Engineer: The target is pyocin activator protein PrtN from Alteromonadales.

Target sequence: MITETTLPNVVQLAEKLEASLMVQYGPVIGGSNLHKALGYVSSGAFRQAVYKKTLPIAVFSIENRRGKFALTKDVALWLATQRMQLQVG

Starting minibinder: SRKEELEKIKAELEAFIKEIKENPELELSSILYDVAKVISKLIEFSPKLNKEAVRIYKKAMKARSKAEEKEVLKELERFLEVALREAERLLAQ

The two are predicted to dock like this:
């Protein structure tokens, strides 16, 4: 049976994922948790994507902290979107 | 109530359109999730909006350059105007 993805379904999934990730990580995700959440096989691959500006979401630095961070809400939305695309197949 | 929810949706759409028009440096990522939430509520009243909403949303998530983001923001603004007119039509019922 073929089902069509709806924007409400994507948003509902994103909100559920955001709530779960917020409990686990708080409002930002960094370090190896960020690399893994975005599906990069290594920190090297992640750093290369940062340099080439090919990351799928906005990342930023925090004063006096090493590495890159992303808002948990942005990770959640991106993950929900990836699942939406797979559901079409 | 239905009327109260639609009036809130209308006001939020008006605010998004104003923000896009008045902020030429607006980053797509700063508004996309909030817009998606409001549009999702409107789609429940008017499912016909879903196809174009999904098309724009997918294009937004794939945009990688500032030129691509500006194009998506122009498409999004036009769609928000359509959505606003639909909300107004529903309120007139």
């Amino acid at each position: 049976m073929i089902t069509e993805t709806t924007l409400p379904n994507v948003v509902q999934l994103a909100e559920k994922l955001e709530a779960s990730l917020m409990v686990q990580y708080g409002p930002v995700i960094g370090g190896s948790n960020l690399h893994k959440a975005l599906g990069y096989v290594s920190s090297g691959a992640f750093r290369q994507a940062v340099y080439k500006k090919t990351l799928p979401i906005a990342v930023f630095s925090i004063e006096n902290r090493r590495g890159k961070f992303a808002l948990t809400k942005d990770v959640a939305l991106w993950l929900a979107t990836q699942r939406m695309q797979l559901q079409v197949g | 109530s239905r009327k109260e929810e639609l009036e809130k949706i209308k006001a939020e759409l008006e605010a998004f359109i104003k923000e896009i028009k008045e902020n030429p440096e607006l980053e797509l990522s700063s508004i996309l999730y909030d817009v998606a939430k409001v549009i999702s509520k409107l789609i429940e009243f008017s499912p016909k909006l879903n196809k174009e909403a999904v098309r724009i949303y997918k294009k937004a998530m794939k945009a990688r350059s500032k030129a691509e983001e500006k194009e998506v923001l122009k498409e999004l603004e036009r769609f928000l105007e359509v959505a606003l007119r639909e909300a107004e039509r529903l309120l007139a019922q």

All structures and binding outcomes here are computed predictions, with no measurements behind them.

The first mutant is E44M/A53E. Binder E44 in helix 2 grazes target P8 and Q12, and binder A53 in helix 3 grazes target L7. Would you expect these swaps to help engagement?

Analyst: No, they should hinder it badly. No reliable bound pose emerges, so contacts cannot tell us which swap is responsible.

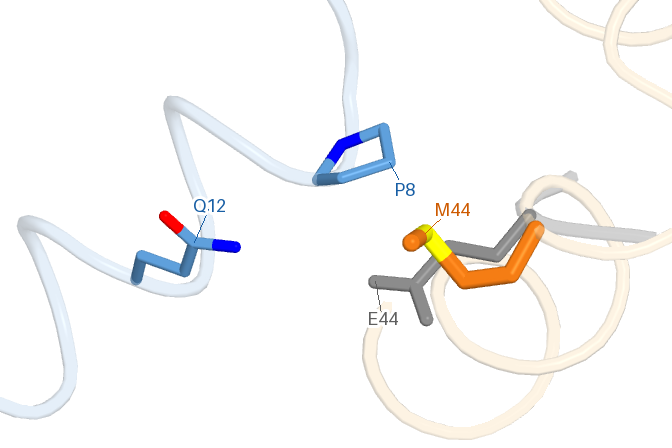
E44M laid onto the earlier pose, with the old side chain gray, the new one orange and target P8 and Q12 blue. Throughout, dashed lines are the polar contacts of just the one model drawn; the text goes by what most predictions agree on, which may be fewer bonds.

Engineer: Binder Y33 in helix 2 rests against target A14, K73 and L77 and hydrogen-bonds to E18. Is Y33R predicted to bind more strongly or more weakly than the start?

Analyst: Far more weakly. Arginine forms a salt bridge with target E18, and binder K37 forms one with target E15, but these apparently cannot replace the ring's lost packing.

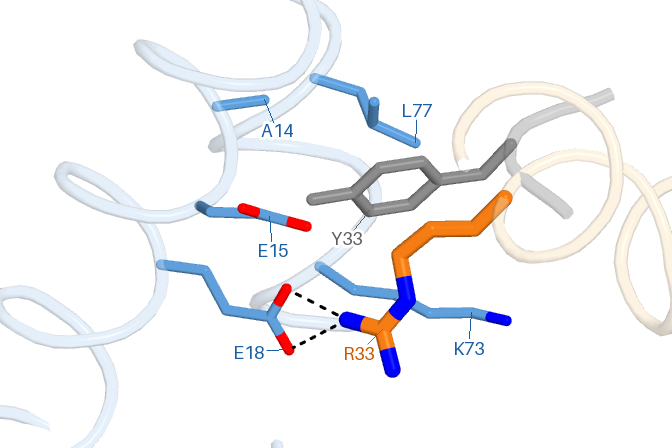
Y33R with target A14, E15, E18, K73 and L77.

Engineer: Binder M61 in helix 3 lies against target W78 and T81. Claim: M61F should bind better. Agree or disagree?

Analyst: Disagree; predicted binding is about equal. The ring adds target L77, but losses elsewhere, including binder Y57's hydrogen bond to target T81, may cancel that gain. The starting design remains the current lead.

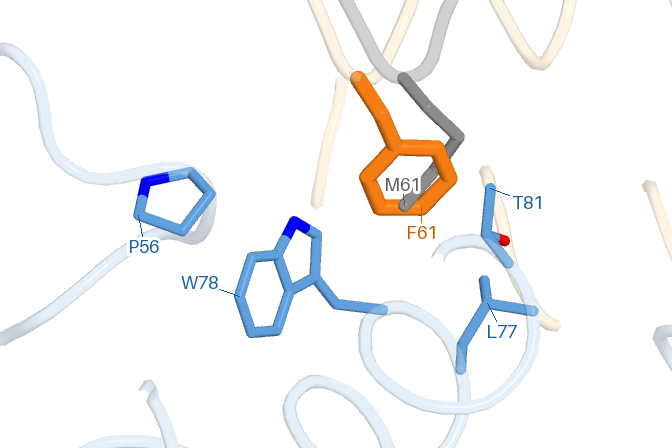
M61F with target P56, L77, W78 and T81.

Engineer: Binder S40 in helix 2 sits against target P8 and V11. Is S40N favourable or unfavourable for predicted binding?

Analyst: Very unfavourable. The mutant has no dependable pose, perhaps because the larger asparagine does not fit where serine does.

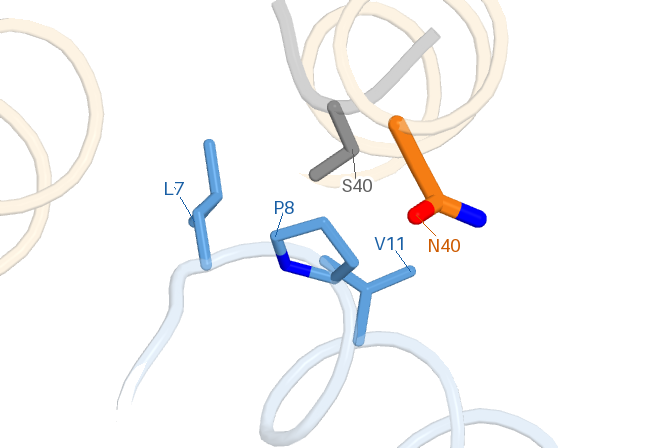
S40N with target L7, P8 and V11.

Engineer: Binder Y57 in helix 3 touches target L7, V10, L77 and T81, hydrogen-bonding to the last. Might Y57L be expected to bind more poorly?

Analyst: No, it should bind better, and it becomes the current lead. Leucine keeps only the packing against target T81. Binder L32 gains target L77, while binder A36 loses target L7. The contacts alone don't explain the improvement, though a smaller side chain may let the helices settle differently.

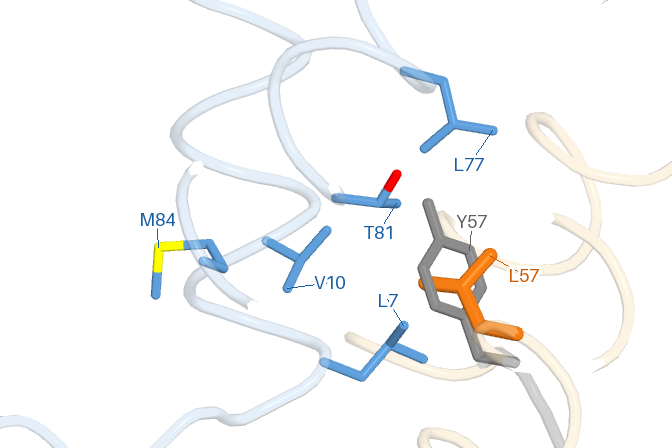
Y57L with target L7, V10, L77 and T81.

Engineer: Binder Y33 now contacts target A14, E18, K73 and L77, with hydrogen bonds to E18 and the backbone of A14 and E15. Would you expect Y33P to help?

Analyst: No, it should greatly hinder engagement. Proline retains only target K73 and L77, makes none of those hydrogen bonds and may distort helix 2.

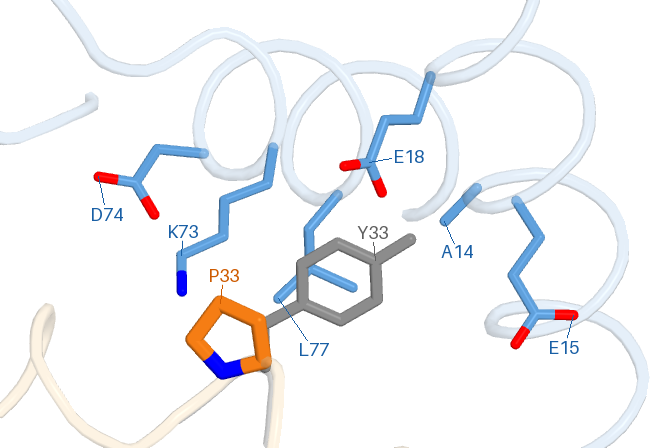
Y33P with target A14, E15, E18, K73 and L77.

Engineer: In helix 3, binder V54 touches target T6 and L7, and binder M61 touches target W78 and T81. Is V54L/M61F predicted to be a stronger or weaker binder than the current lead?

Analyst: A stronger one, and both swaps carry forward alongside Y57L. The old partners remain, while leucine adds target T5 and phenylalanine adds target I57 and L77. Fuller nonpolar packing probably helps, though this mutant cannot divide the credit.

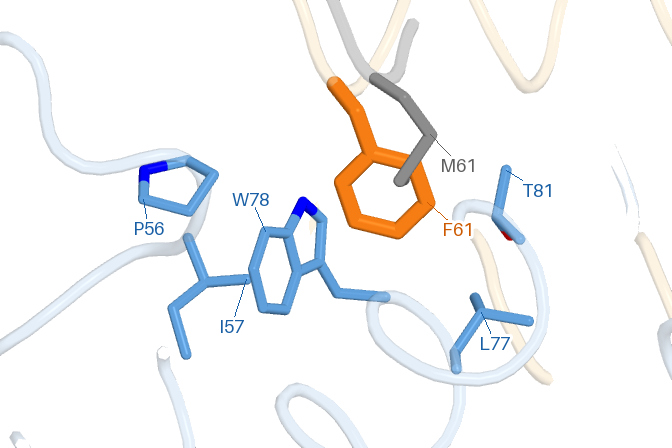
M61F with target P56, I57, L77, W78 and T81.

Engineer: Binder L54 covers target T5, T6 and L7, and binder R64, in a loop, meets target T54. Claim: L54M/R64E should bind better. Agree or disagree?

Analyst: Disagree; it is predicted to bind worse. Methionine keeps target L7 but trades T5 and T6 for V10, and glutamate only brushes target K53 and T54. Either change could be costly.

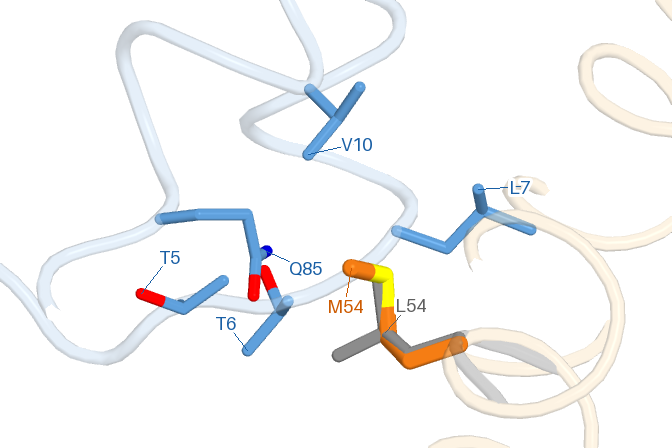
L54M with target T5, T6, L7 and V10.

Engineer: Y33F/R64M removes the binder hydroxyl that bonds to target A14, E15 and E18, and the arginine beside target T54. Is that favourable or unfavourable in the predictions?

Analyst: Unfavourable. Phenylalanine lies against target A14, E15, K73 and L77, and methionine still meets target T54. With much of the packing preserved, the cost may lie in the lost hydrogen bonds or the lost charge.

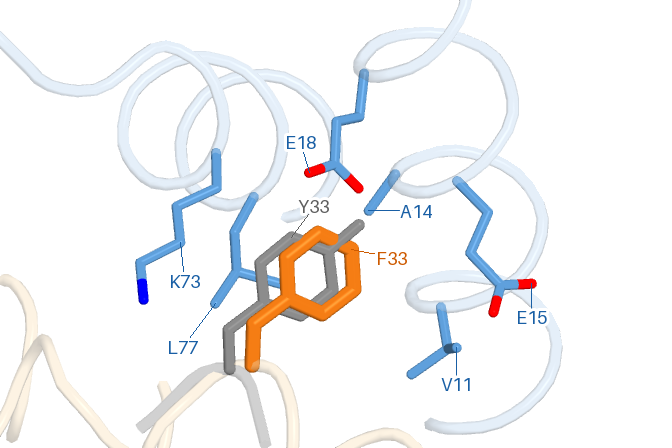
Y33F with target A14, E15, E18, K73 and L77.

Engineer: Binder K37 in helix 2 only skims target V11, E15 and E18. Might K37M be expected to bind more poorly?

Analyst: No, binding should be similar, and the swap is not kept. Methionine settles against target V11 and E15, but binder L32 loses target L77 and binder Y33 loses target A14, which may offset the gain.

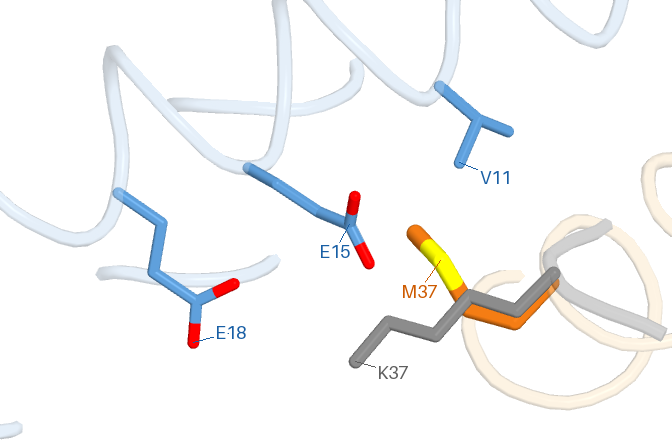
K37M with target V11, E15 and E18.

Engineer: Binder L57 touches target T81, and binder F61 touches target I57, L77, W78 and T81. Would you expect L57A/F61M to help engagement?

Analyst: No, it should hinder it severely. Alanine makes no lasting contact and methionine holds only target T81, so this largely nonpolar patch probably has too little cover.

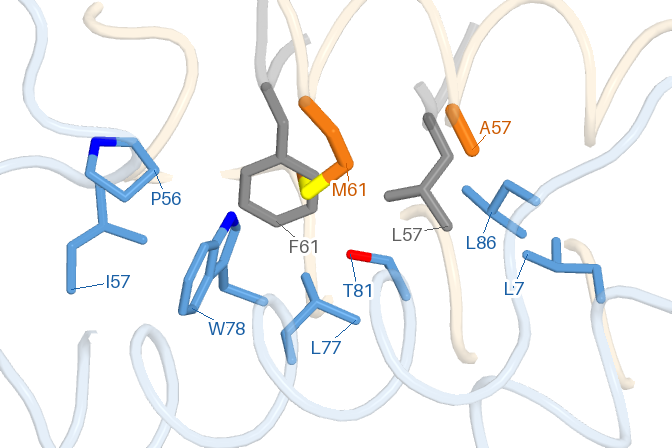
L57A/F61M with target I57, L77, W78 and T81.

Engineer: Y33F/K58S again removes binder Y33's hydroxyl near target E18, and shortens binder K58 in helix 3, which touches target Q85. Is the predicted binding stronger or weaker?

Analyst: Neither; it is about equivalent, so the current lead stays. Phenylalanine again meets target A14, E15, K73 and L77, and serine meets target L86. Unless K58S compensates, the hydroxyl is dispensable, which points to R64M as the cost in Y33F/R64M.

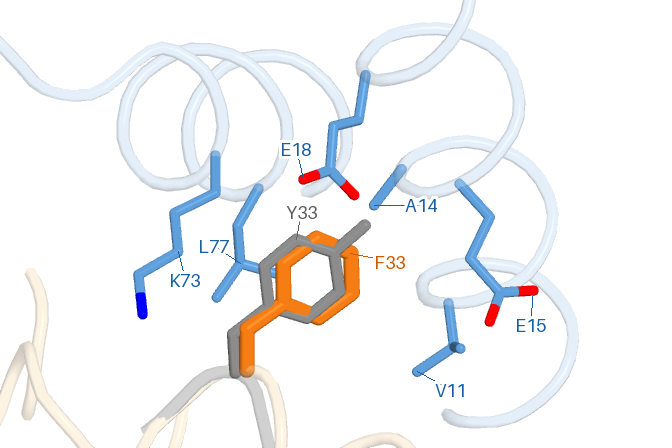
Y33F with target V11, A14, E15, E18, K73 and L77.

Engineer: F61M alone removes the binder ring lying against target I57, L77, W78 and T81. Claim: it should bind better. Agree or disagree?

Analyst: Disagree; it is predicted to be about equal, so phenylalanine stays. Methionine keeps target W78 and T81, and other contacts appear, including binder R64 with target P56. This suggests that V54L supplies most of the gain in V54L/M61F, and that L57A drives the loss in L57A/F61M.

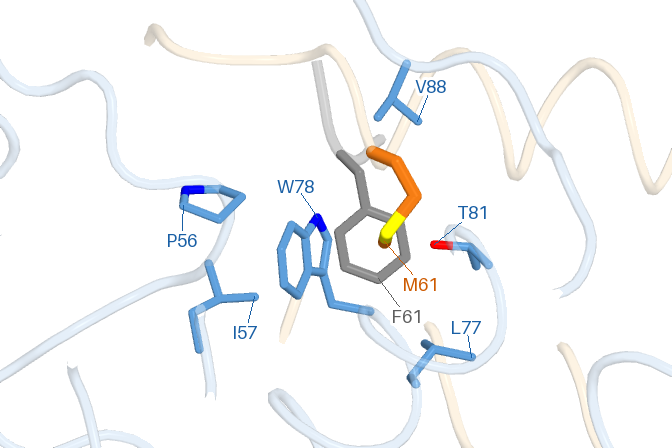
F61M with target P56, I57, L77, W78 and T81.

Engineer: Binder Y33 spans target A14, E15, E18, K73 and L77. Binder N50 in helix 3 touches target T6 and hydrogen-bonds to the L7 backbone. Is Y33K/N50L favourable or unfavourable for predicted binding?

Analyst: Strongly unfavourable, with no trustworthy pose. Lysine lacks the ring and leucine's side chain cannot hydrogen-bond, so either or both could be responsible.

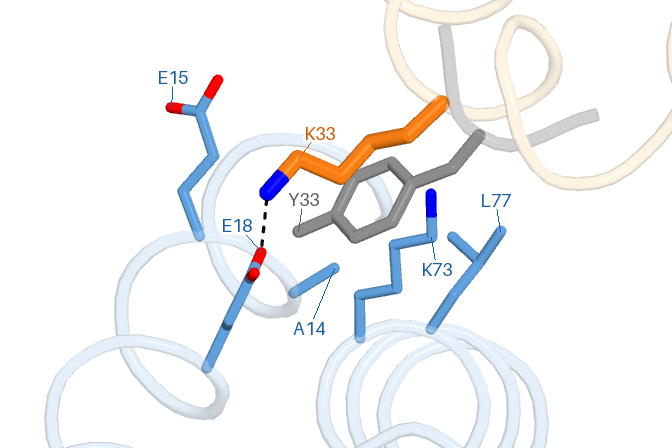
Y33K with target A14, E15, E18, K73 and L77.

Engineer: In helix 2, binder L32 rests on target L77, and binder K37 skims target V11, E15 and E18. Might L32N/K37E be expected to bind more poorly?

Analyst: Yes, much poorer binding is expected. Asparagine scarcely reaches target D74 and L77, and the new glutamate sits near target E15. Lost packing and charge repulsion plausibly outweigh a new salt bridge from binder D34 to target K73.

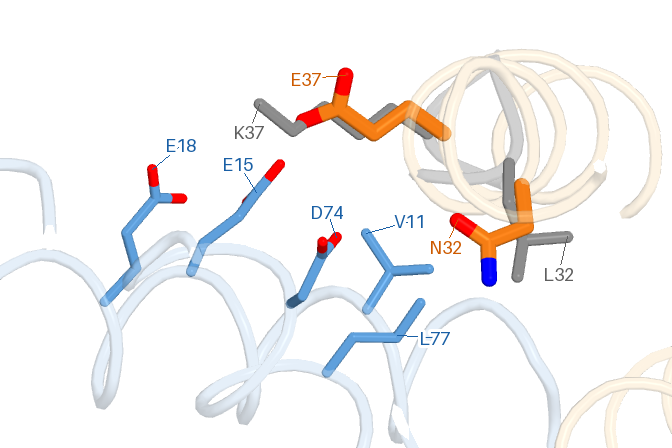
L32N/K37E with target V11, E15, E18, D74 and L77.

Engineer: Binder L32 and R64 touch target L77 and T54, respectively. Would you expect L32M/R64E to help?

Analyst: No, it should hinder engagement. Methionine only grazes target L77, glutamate has no stable partner, and binder F61 loses target I57. The weakening could come from either site.

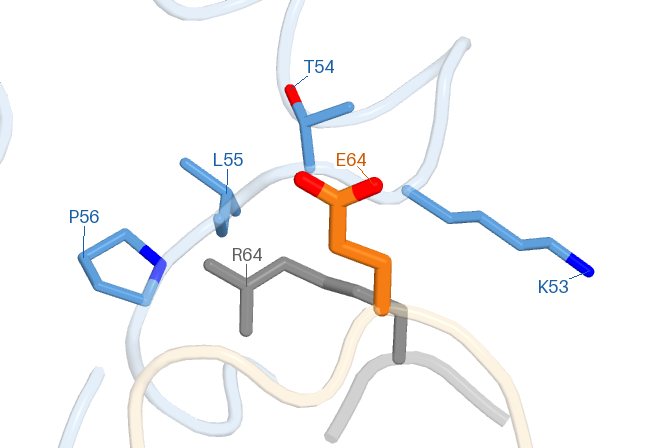
R64E with target K53, T54, L55 and P56.

Engineer: L32N/R64Y replaces the same partners of target L77 and T54. Is it predicted to be a stronger or weaker binder than the current lead?

Analyst: A weaker one. Tyrosine preserves contact with target T54, but asparagine hardly reaches target L77. Losing either the leucine's packing or the arginine's charge could account for it.

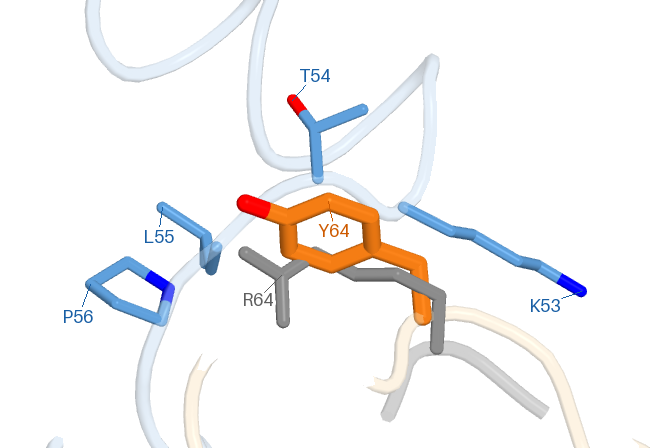
R64Y with target K53, T54, L55 and P56.

Engineer: Binder L57 sits against target T81. Claim: L57K should bind better. Agree or disagree?

Analyst: Disagree; predicted binding is far worse, and no convincing pose emerges. Lysine probably brings a charge into mostly nonpolar surroundings, where shedding water is costly.

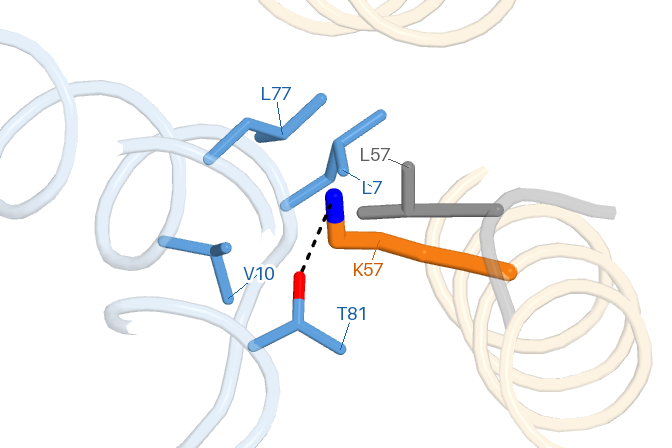
L57K with target L7, V10, L77 and T81.

Engineer: In helix 2, binder S29 brushes target A58 and D74, and binder L32 rests on target L77. Is S29A/L32P favourable or unfavourable in the predictions?

Analyst: Highly unfavourable. Alanine settles against target A58, while proline makes only glancing contact with target L77. Proline may also disrupt the helix, though its effect is not isolated here.

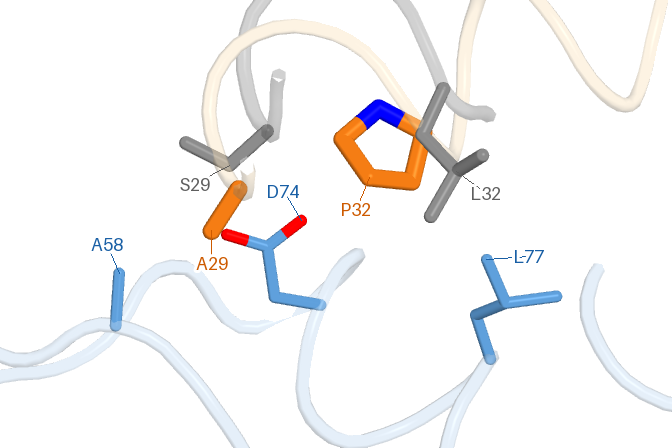
S29A/L32P with target A58, D74 and L77.

Engineer: Which design is best overall?

Analyst: The V54L/Y57L/M61F mutant, which is predicted to bind far better than the start and has a confidently modelled interface.

Final sequence: SRKEELEKIKAELEAFIKEIKENPELELSSILYDVAKVISKLIEFSPKLNKEALRILKKAFKARSKAEEKEVLKELERFLEVALREAERLLAQ

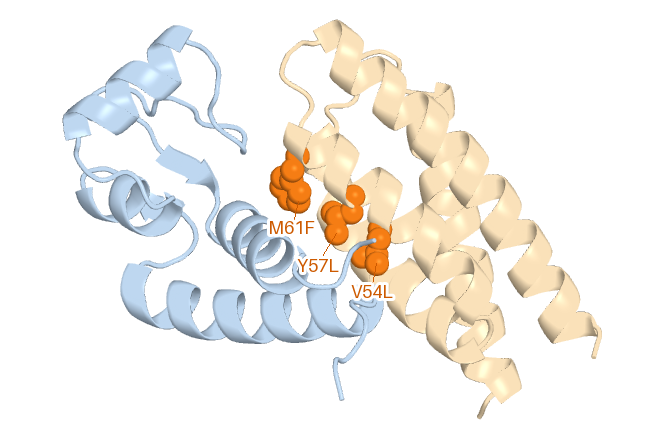
The whole final complex, with the target pale blue, the binder pale orange and the V54L/Y57L/M61F side chains as orange spheres.

Engineer: What does this target want from a binder?

Analyst: The predictions favour well-fitted, mostly nonpolar packing from helices 2 and 3 over two patches. Around target T5 to V11, binder I39, I43 and L54 supply hydrophobic bulk, S40 seems to need to stay small, and N50 offers a hydrogen bond to the target backbone.

Around target L77, W78 and T81, they favour leucine at binder positions 32 and 57, with phenylalanine or methionine at 61. Binder position 33 appears to need an aromatic ring spanning target A14, K73 and L77, with the hydroxyl possibly optional. Arginine at binder position 64 looks worth keeping, although every replacement comes paired with another swap.

On the binder, the predictions argue against proline at 32 or 33, a charged residue at 33 or 57, and probably a very small residue at 57 or an acidic one facing target E15. Extra contacts or salt bridges are a poor trade if they cost the central packing.